# Side-chain replacements in a minibinder against a Bacteroides DUF3244 protein

The target was a DUF3244 domain-containing protein from Bacteroides.

Target sequence: MKTTFLLSLLFALFSLNICAEQMVFVKQINLKKSLKGKGQQQPGTRSLEPLDVFAYFNPDAAALSINLDCVYTDVTVSVKSILTGETIQSELYFTPTDIFVNMSGVENGKYLLEISFGETLLSGEFSIE

Starting binder sequence: SERYQYLRRKLKFNREESQIVTYLWVYINGFRMTVRKILSGEATEEVIRKAERNLSYAIQIVRENRLSEEVVEYAYLSVEEHQ

The two are predicted to dock like this:
């Protein structure tokens, strides 16, 4: 099973005959940092923050992908409806580096991704069409 | 897996490289998810087109950034580690 998938991928890469159209459909979610609680002053963070966390939504897979460059103890990932404020799902991950969140079956709309670890809260909007 | 850990230790990515590899990982996973639908019997034209689109983008990332076979293998194994 794994070998077949790897071979299929490598074979396609070596064929080099796939027509490459410039279609960008995976969207990077713009993550904004805030502190939990009232404190807004945090050393080492600036308004032009280089974030060690990247988040993407792939509508073809109905999936969020989150990459954390640094190992954190625990990370909570939550998705909330912007319209209703309802938490659609929330899950705790133990020292993750890459997180996959399945959004299959979630209704079209605007959502807020929240990523929480330590004293840091990252959030960004994405849409499911 | 021992191969995944070996590659993770060998391949040291700076921030920009990590972002590129993450995009590759995202499209590989998109391809995997849509192929899974095809194999389960949901082989509509739309699902097939999505599978082709995600694979095409993964290939484009590899070509445009001249990623080595080891980097591509690492991205694939990263997808497997999250199953």
């Amino acid at each position: 099973m794994k070998t077949t998938f790897l071979l299929s991928l490598l074979f396609a890469l070596f064929s080099l005959n796939i027509c490459a159209e410039q279609m960008v459909f995976v969207k990077q979610i713009n993550l904004k940092k805030s502190l939990k609680g009232k404190g807004q002053q945090q050393p080492g963070t600036r308004s032009l923050e280089p974030l060690d966390v990247f988040a993407y939504f792939n509508p073809d897979a109905a999936a969020l992908s989150i990459n954390l460059d640094c190992v954190y103890t625990d990370v909570t990932v939550s998705v909330k409806s912007i319209l209703t404020g309802e938490t659609i799902q929330s899950e705790l991950y133990f020292t993750p580096t890459d997180i996959f969140v399945n959004m299959s079956g979630v209704e079209n709309g605007k959502y807020l991704l929240e990523i929480s670890f330590g004293e840091t809260l990252l959030s960004g909007e994405f849409s499911i069409e | 897996s021992e191969r995944y850990q070996y590659l993770r230790r060998k391949l040291k990515f700076n921030r920009e490289e990590s972002q590129i590899v993450t995009y590759l990982w995202v499209y590989i996973n998109g391809f995997r998810m849509t192929v899974r639908k095809i194999l389960s019997g949901e082989a509509t034209e739309e699902v097939i087109r999505k599978a082709e689109r995600n694979l095409s983008y993964a290939i484009q990332i590899v070509r445009e950034n001249r990623l080595s076979e080891e980097v591509v293998e690492y991205a694939y194994l990263s997808v497997e580690e999250h199953q």

All structures and binding outcomes here were predicted by computation, and none was measured in an assay.

## Trial 1: glutamine 19 to leucine

Changing glutamine 19 to leucine, in the binder's second helix, made the modelled interface deteriorate sharply. Gln19 had rested against the target's Phe54, but the leucine variant could not be placed reliably on the target. Leucine might seem a natural partner for an aromatic ring, so the result suggested that the polar amide mattered here. The starting design remained the baseline.

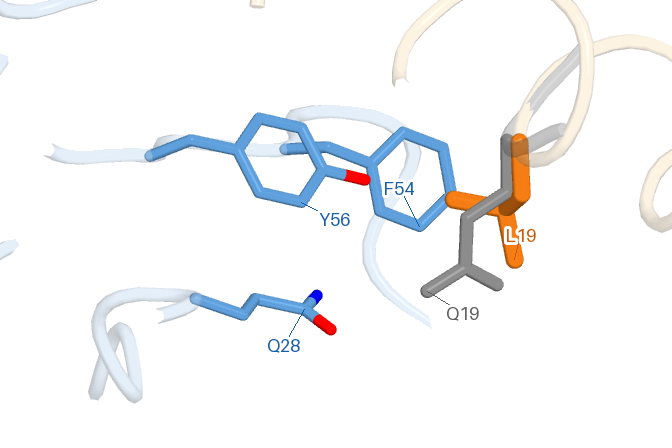
Glutamine 19 to leucine, overlaid on the earlier pose, with the old side chain in gray, the new one in orange and target residues Gln28, Phe54 and Tyr56 in blue. Only one of the repeated predictions is pictured each time, with dashes for its possible hydrogen bonds; the text follows the consensus of the predictions, so the two can differ.

## Trial 2: glycine 30 to serine

The predicted effect of glycine 30 to serine, further along helix 2, was strongly negative. Gly30 had only grazed the target's Asn58 and Ala61, and with serine no dependable binding arrangement emerged. The helix may have passed too close to the target to leave room for even a small side chain.

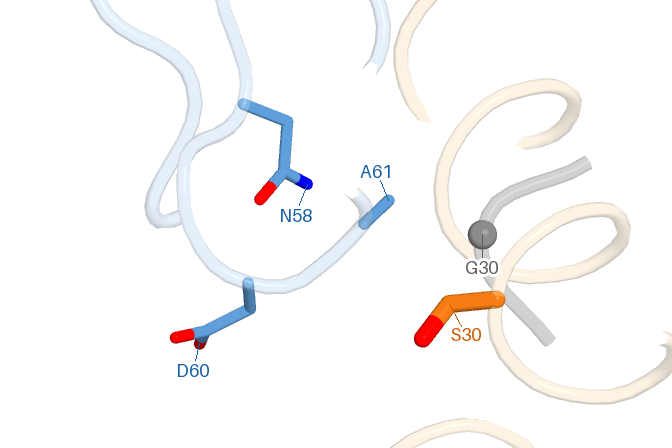
Glycine 30 to serine, beside target residues Asn58, Asp60 and Ala61.

## Trial 3: glutamine 60 to histidine

The replacement of glutamine 60 to histidine in helix 3 was predicted to be harmless, though no advance. The binder's Gln60 had hydrogen-bonded to the target's Gln22, whereas histidine found no lasting partner. Elsewhere, binder Arg15 gained a salt bridge to target Asp52. Either the lost bond mattered little or the gain offset it, and the baseline kept glutamine.

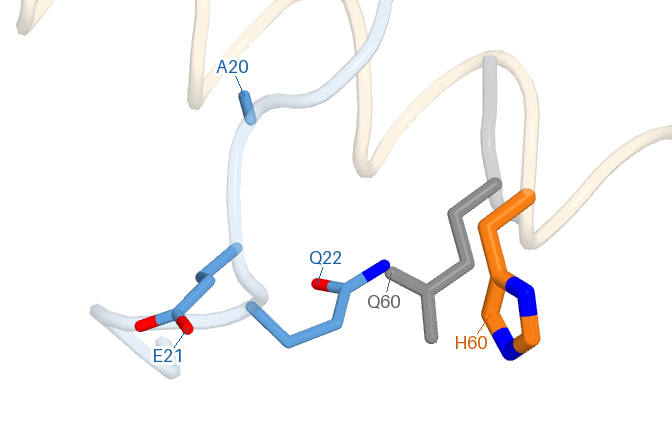
Glutamine 60 to histidine, with target residues Ala20, Glu21 and Gln22.

## Trial 4: tyrosine 27 to tryptophan

Tyrosine 27 to tryptophan gave a variant inferior to the baseline by the score. From helix 2, Tyr27 had leaned on the target's Val26, but with tryptophan the binder's position became uncertain. The larger ring system perhaps did not fit against this small hydrophobic patch, and tyrosine stayed.

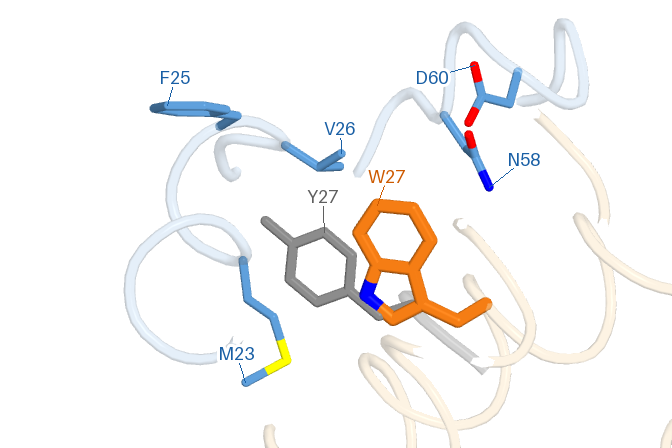
Tyrosine 27 to tryptophan, among target residues Met23, Phe25, Val26, Asn58 and Asp60.

## Trial 5: lysine 50 to glutamate

In helix 3, lysine 50 to glutamate was predicted to be very harmful. Lys50 had lain against the target's Asp60, and reversing its charge left no convincing model of the complex. Repulsion between the new carboxylate and that aspartate was a likely cause.

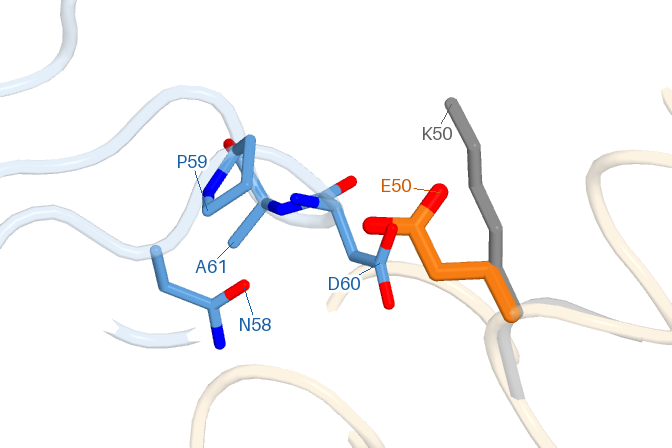
Lysine 50 to glutamate, overlaid on the earlier pose near target residues Asn58, Pro59, Asp60 and Ala61.

## Trial 6: lysine 50 to tyrosine

With lysine 50 to tyrosine, the modelled interface deteriorated, although less than with glutamate. The lysine's contact with target Asp60 again gave way to an uncertain placement. Taken together, the two replacements suggested that a positive side chain suited this acidic neighbour best, a bulky neutral one less well and a negative one least. Lys50 was retained.

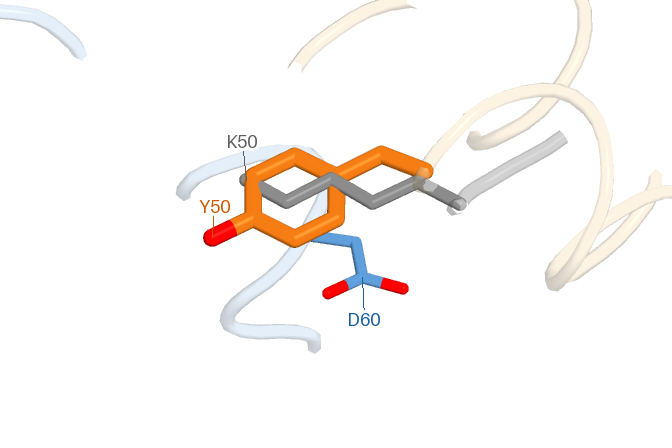
Lysine 50 to tyrosine, next to the target's Asp60.

## Trial 7: serine 18 to arginine

The modelled interface improved on changing serine 18 to arginine in helix 2. Serine had scarcely reached the target's Asp69. Arginine formed a salt bridge with target Asp52, hydrogen-bonded to that residue's backbone and to Asn67, and lay against Phe54. Its length and its charged, hydrogen-donating tip apparently let it engage strand residues beyond the reach of serine. This variant became the baseline.

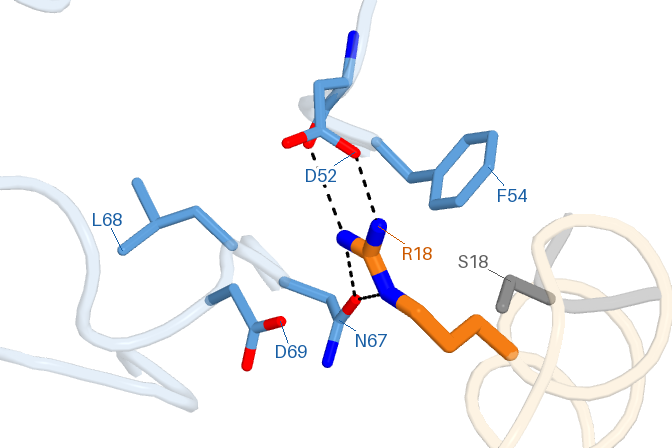
Serine 18 to arginine, with target residues Asp52, Phe54, Asn67, Leu68 and Asp69.

## Trial 8: asparagine 54 to arginine

Asparagine 54 to arginine, in helix 3, had a large negative predicted effect. The binder's Asn54 had made hydrogen bonds to the target's Asn58 and Asp60, while the arginine variant had no trustworthy docking position. A nearby acid was evidently not enough to make arginine welcome, probably because the site needed the short reach of the amide.

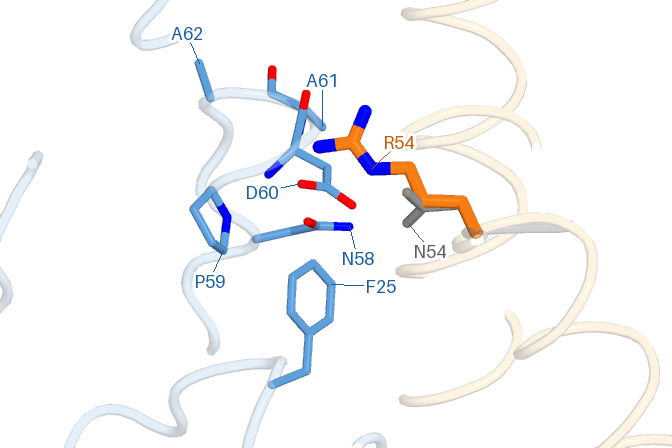
Asparagine 54 to arginine, overlaid on the earlier pose near target residues including Phe25, Asn58 and Asp60.

## Trial 9: serine 78 to tyrosine

By the score, serine 78 to tyrosine in helix 4 was inferior to the baseline. Serine had only brushed the target's Asp98, and tyrosine both pressed against it and hydrogen-bonded to it. However, binder Arg8 lost its contact with target Thr97, and binder Trp25 lost its own with Asp98. The bulky ring seemed to gain its interactions at the expense of existing ones.

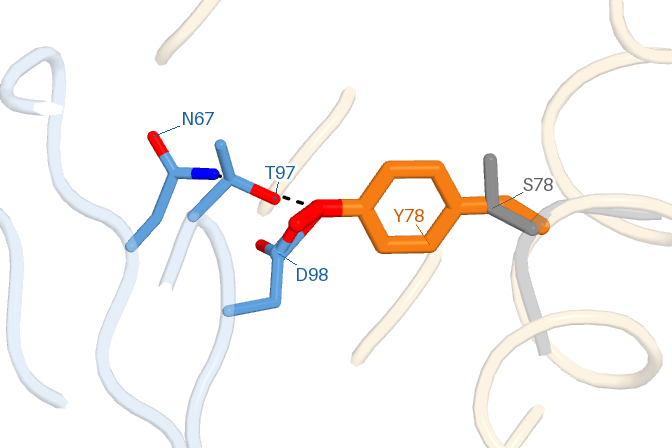
Serine 78 to tyrosine near target residues Asn67, Thr97 and Asp98, with the old binder overlaid on the new pose.

## Trial 10: serine 78 to arginine

The predicted effect of serine 78 to arginine was about neutral. A marginal contact with the target's Asp98 became a salt bridge, yet this brought no clear benefit. Ion pairs at a protein surface often do little more than repay the cost of displacing water, which may have applied here. The baseline kept Ser78.

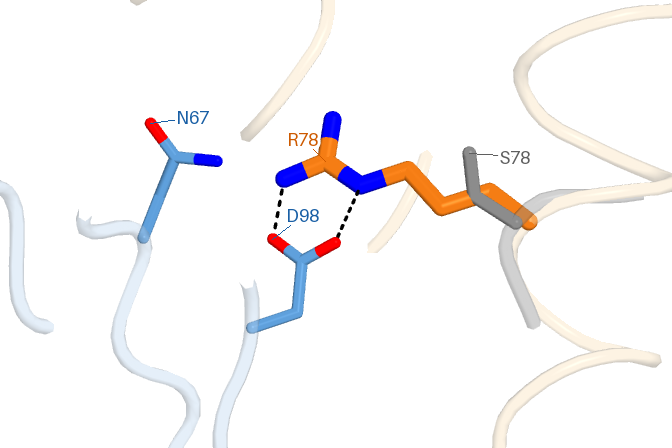
Serine 78 to arginine near target residues Asn67 and Asp98, with the old binder overlaid on the new pose.

## Trial 11: asparagine 54 to tyrosine

After the replacement of asparagine 54 to tyrosine, the modelled interface deteriorated severely. Where asparagine had bonded to the target's Asn58 and Asp60, tyrosine produced no reliable complex. Both a charged and an aromatic substitute had now fared badly, strengthening the inference that this position needed a compact polar group.

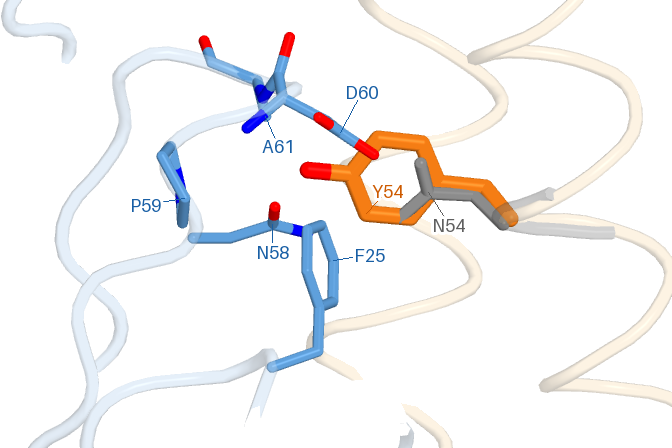
Asparagine 54 to tyrosine, overlaid on the earlier pose beside target residues including Phe25, Asn58 and Asp60.

## Trial 12: arginine 18 to isoleucine

Arginine 18 to isoleucine was predicted to be highly harmful. Arginine's network with target Asp52, Phe54 and Asn67 disappeared, isoleucine made no persistent contact, and the binder shifted. A short, branched hydrocarbon could supply neither the charge nor the hydrogen bonds.

In the shifted position, binder Arg3 paired with target Asp98, Tyr4 met target Asp69, and Tyr27 bonded to the backbone of target Val26. These gains did not compensate, and the binder's Arg8 and Val26 also parted from target Thr97 and Asn58, respectively.

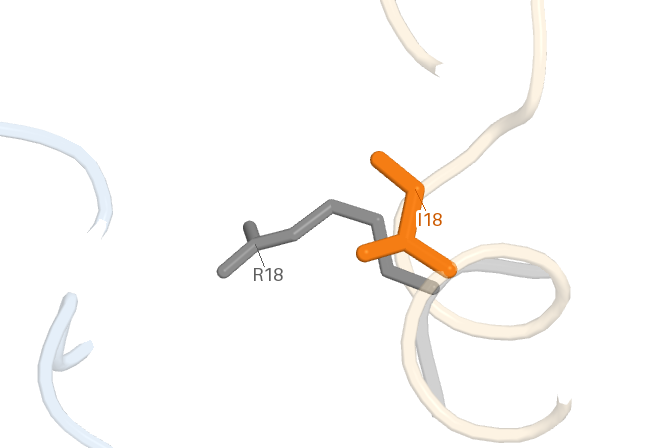
Arginine 18 to isoleucine, with the old binder overlaid on the new pose and no target residue near enough to draw.

## Trial 13: isoleucine 61 to threonine

Isoleucine 61 to threonine, in helix 3, was superior by the score and was carried forward. Neither residue kept up any contact with the target. The only interaction gained lay elsewhere, a hydrogen bond from Arg8 in the binder's first helix to target Thr97. The contacts did not explain how the replacement helped.

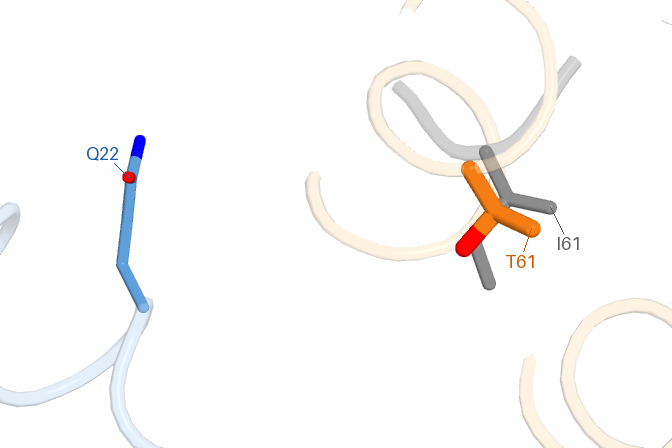
Isoleucine 61 to threonine, shown with the target's Gln22.

## Trial 14: arginine 15 to tyrosine

Changing arginine 15 to tyrosine in helix 2 had a negative predicted effect. In the baseline, Arg15 had hydrogen-bonded to the backbone of target Leu51, formed a salt bridge with Asp52 and rested on Phe54. Tyrosine preserved only the Phe54 contact, suggesting that the polar interactions accounted for much of arginine's value. Arg15 stayed.

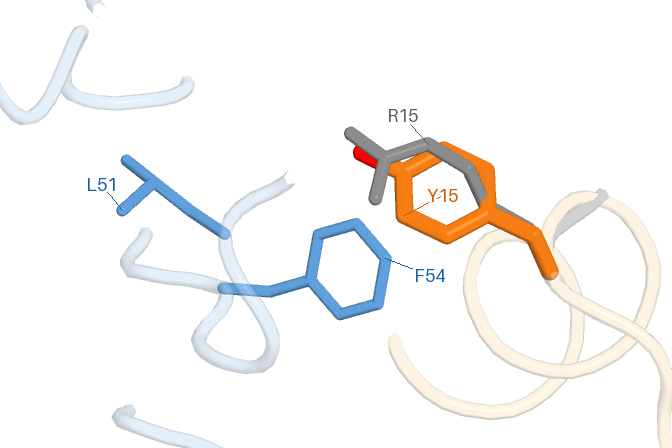
Arginine 15 to tyrosine near target residues Leu51 and Phe54, with the old binder overlaid on the new pose.

## Trial 15: arginine 53 to methionine

The modelled interface deteriorated with arginine 53 to methionine in helix 3. Arginine had lain against the target's Phe25 and formed a salt bridge with Asp60, and methionine held on to neither. Binder Met33 also lost touch with target Phe100, as did binder Tyr57 with target Gln22.

The binder's Lys50 picked up a salt bridge to Asp60, while its Val26 and Tyr27 gained hydrogen bonds to target Asn58 and the backbone of target Val26, respectively. This rearrangement apparently could not make up for the losses, and Arg53 was kept.

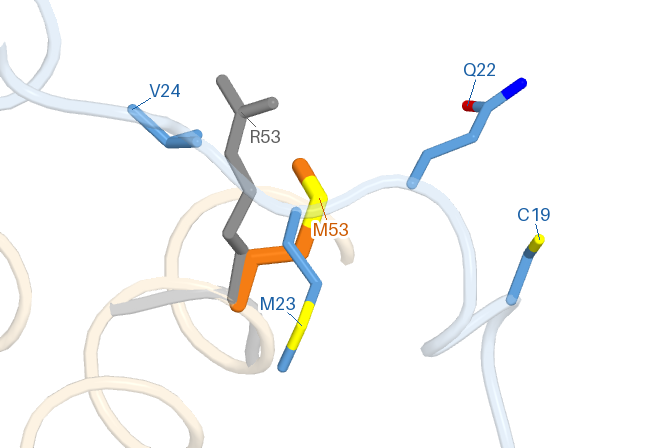
Arginine 53 to methionine with target residues Cys19, Gln22, Met23 and Val24, the old binder overlaid on the new pose.

## Trial 16: tyrosine 23 to leucine

Tyrosine 23 to leucine, in helix 2, was predicted to be helpful and entered the baseline. Tyrosine had touched the target's Val24 and Tyr56, whereas leucine touched only Tyr56. Meanwhile, binder Arg18 settled against target Asp52 and binder Val26 gained a backbone hydrogen bond to target Asn58, although Met33 lost its contact with target Phe100. The smaller hydrophobic side chain may have allowed the helix to seat more comfortably.

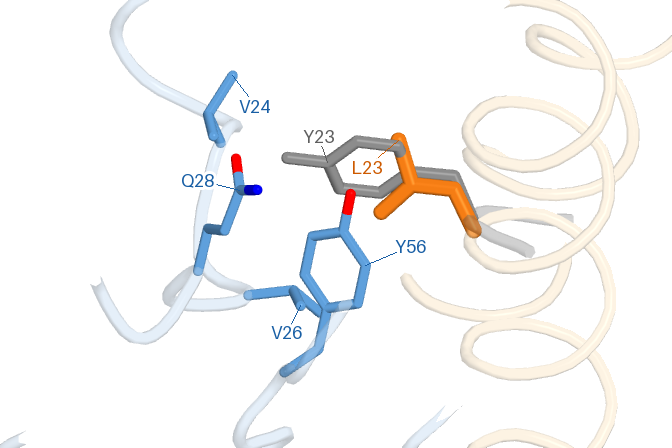
Tyrosine 23 to leucine, among target residues Val24, Val26, Gln28 and Tyr56.

## Trial 17: arginine 18 to methionine

The variant carrying arginine 18 to methionine was inferior by the score. By this stage, Arg18 had a salt bridge to target Asp69 alongside its hydrogen bonds to Asn67 and the Asp52 backbone. Methionine lay along target Phe54, Asn67, Leu68 and Asp69 without any such bonds, though binder Tyr4 gained a hydrogen bond to target Asp98.

The setback was smaller than with isoleucine, albeit against a different baseline. A long, flexible chain seemed to supply part of what the site needed, and arginine's polar tip the rest.

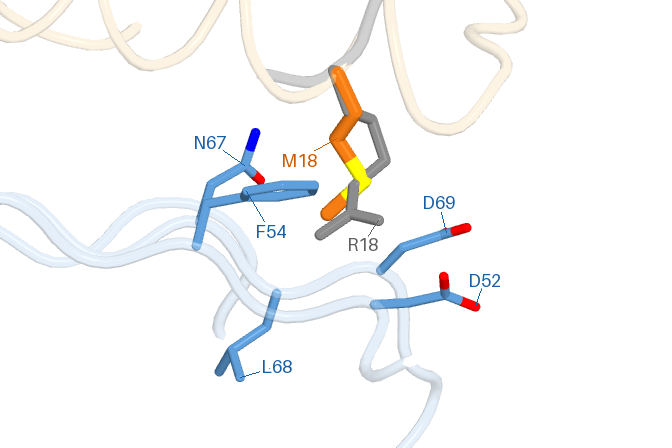
Arginine 18 to methionine near target residues Asp52, Phe54, Asn67, Leu68 and Asp69, with the old binder overlaid on the new pose.

## Trial 18: tryptophan 25 to lysine

For tryptophan 25 to lysine in helix 2, the predicted effect was positive, and the replacement was kept. Tryptophan had covered the target's Ser65, Asp98 and Phe100. Lysine engaged Asp98 alone, adding a salt bridge, while the binder's Val79 and His82 came into contact with Phe100.

Binder Arg18 lost its salt bridge to target Asp69, Tyr57 its contact with target Met23, and His82 its bond to the target's Asp98 backbone. Better charge matching and the new packing around Phe100 plausibly outweighed those losses.

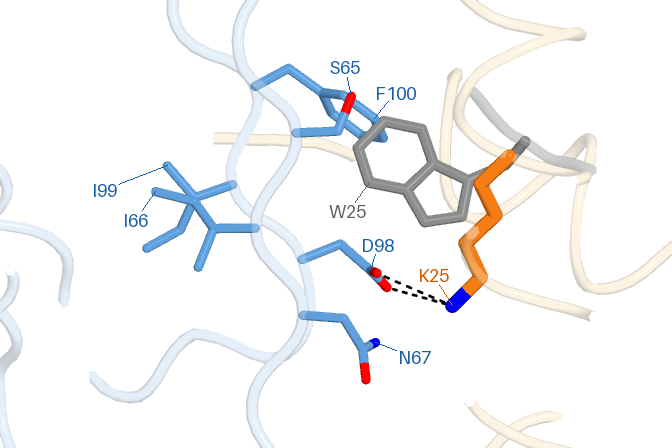
Tryptophan 25 to lysine, with target residues including Ser65, Asp98 and Phe100.

## The resulting design

The best design overall combined serine 18 to arginine, tyrosine 23 to leucine, tryptophan 25 to lysine and isoleucine 61 to threonine. It was far superior to the start by the score, and its interface was predicted with confidence.

Final binder sequence: SERYQYLRRKLKFNREERQIVTLLKVYINGFRMTVRKILSGEATEEVIRKAERNLSYAIQTVRENRLSEEVVEYAYLSVEEHQ

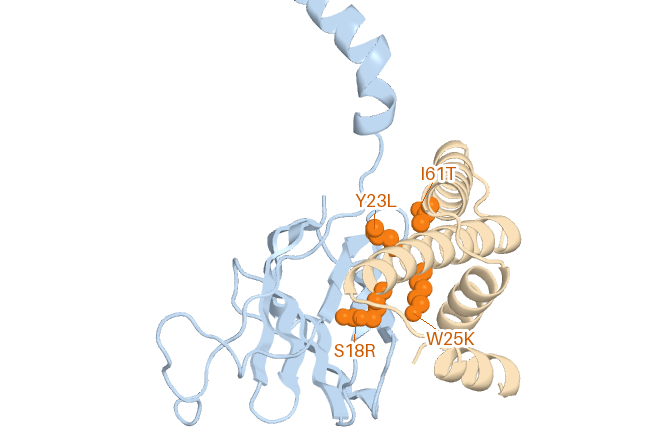
The whole final complex, with the target in pale blue, the binder in pale orange and side chains that differ from the start as orange spheres.

## What the predictions favored

Helix 2 carried most of the modelled interface. The predictions favored arginine at binder positions 15 and 18, where it could both lie against target Phe54 and make polar bonds around Asp52, and lysine at 25, facing target Asp98. They preferred glutamine at 19, which in the final model hydrogen-bonded to target Gln28 and Tyr56. Extra bulk was disfavored along this helix: leucine surpassed tyrosine at 23, tyrosine surpassed tryptophan at 27, and glycine far surpassed serine at 30.

On helix 3, the target's Asn58 and Asp60 were best served by a compact asparagine at binder position 54, supported by positive side chains at 50 and 53. Threonine was favored at 61, for no evident structural reason.

The changes to avoid were placing an acid beside target Asp60, enlarging binder positions 30 or 54, and trading the interface arginines at 15, 18 or 53 for uncharged side chains. Added contacts alone were no guarantee of a better prediction, since neither tyrosine nor arginine at binder position 78 helped despite reaching target Asp98.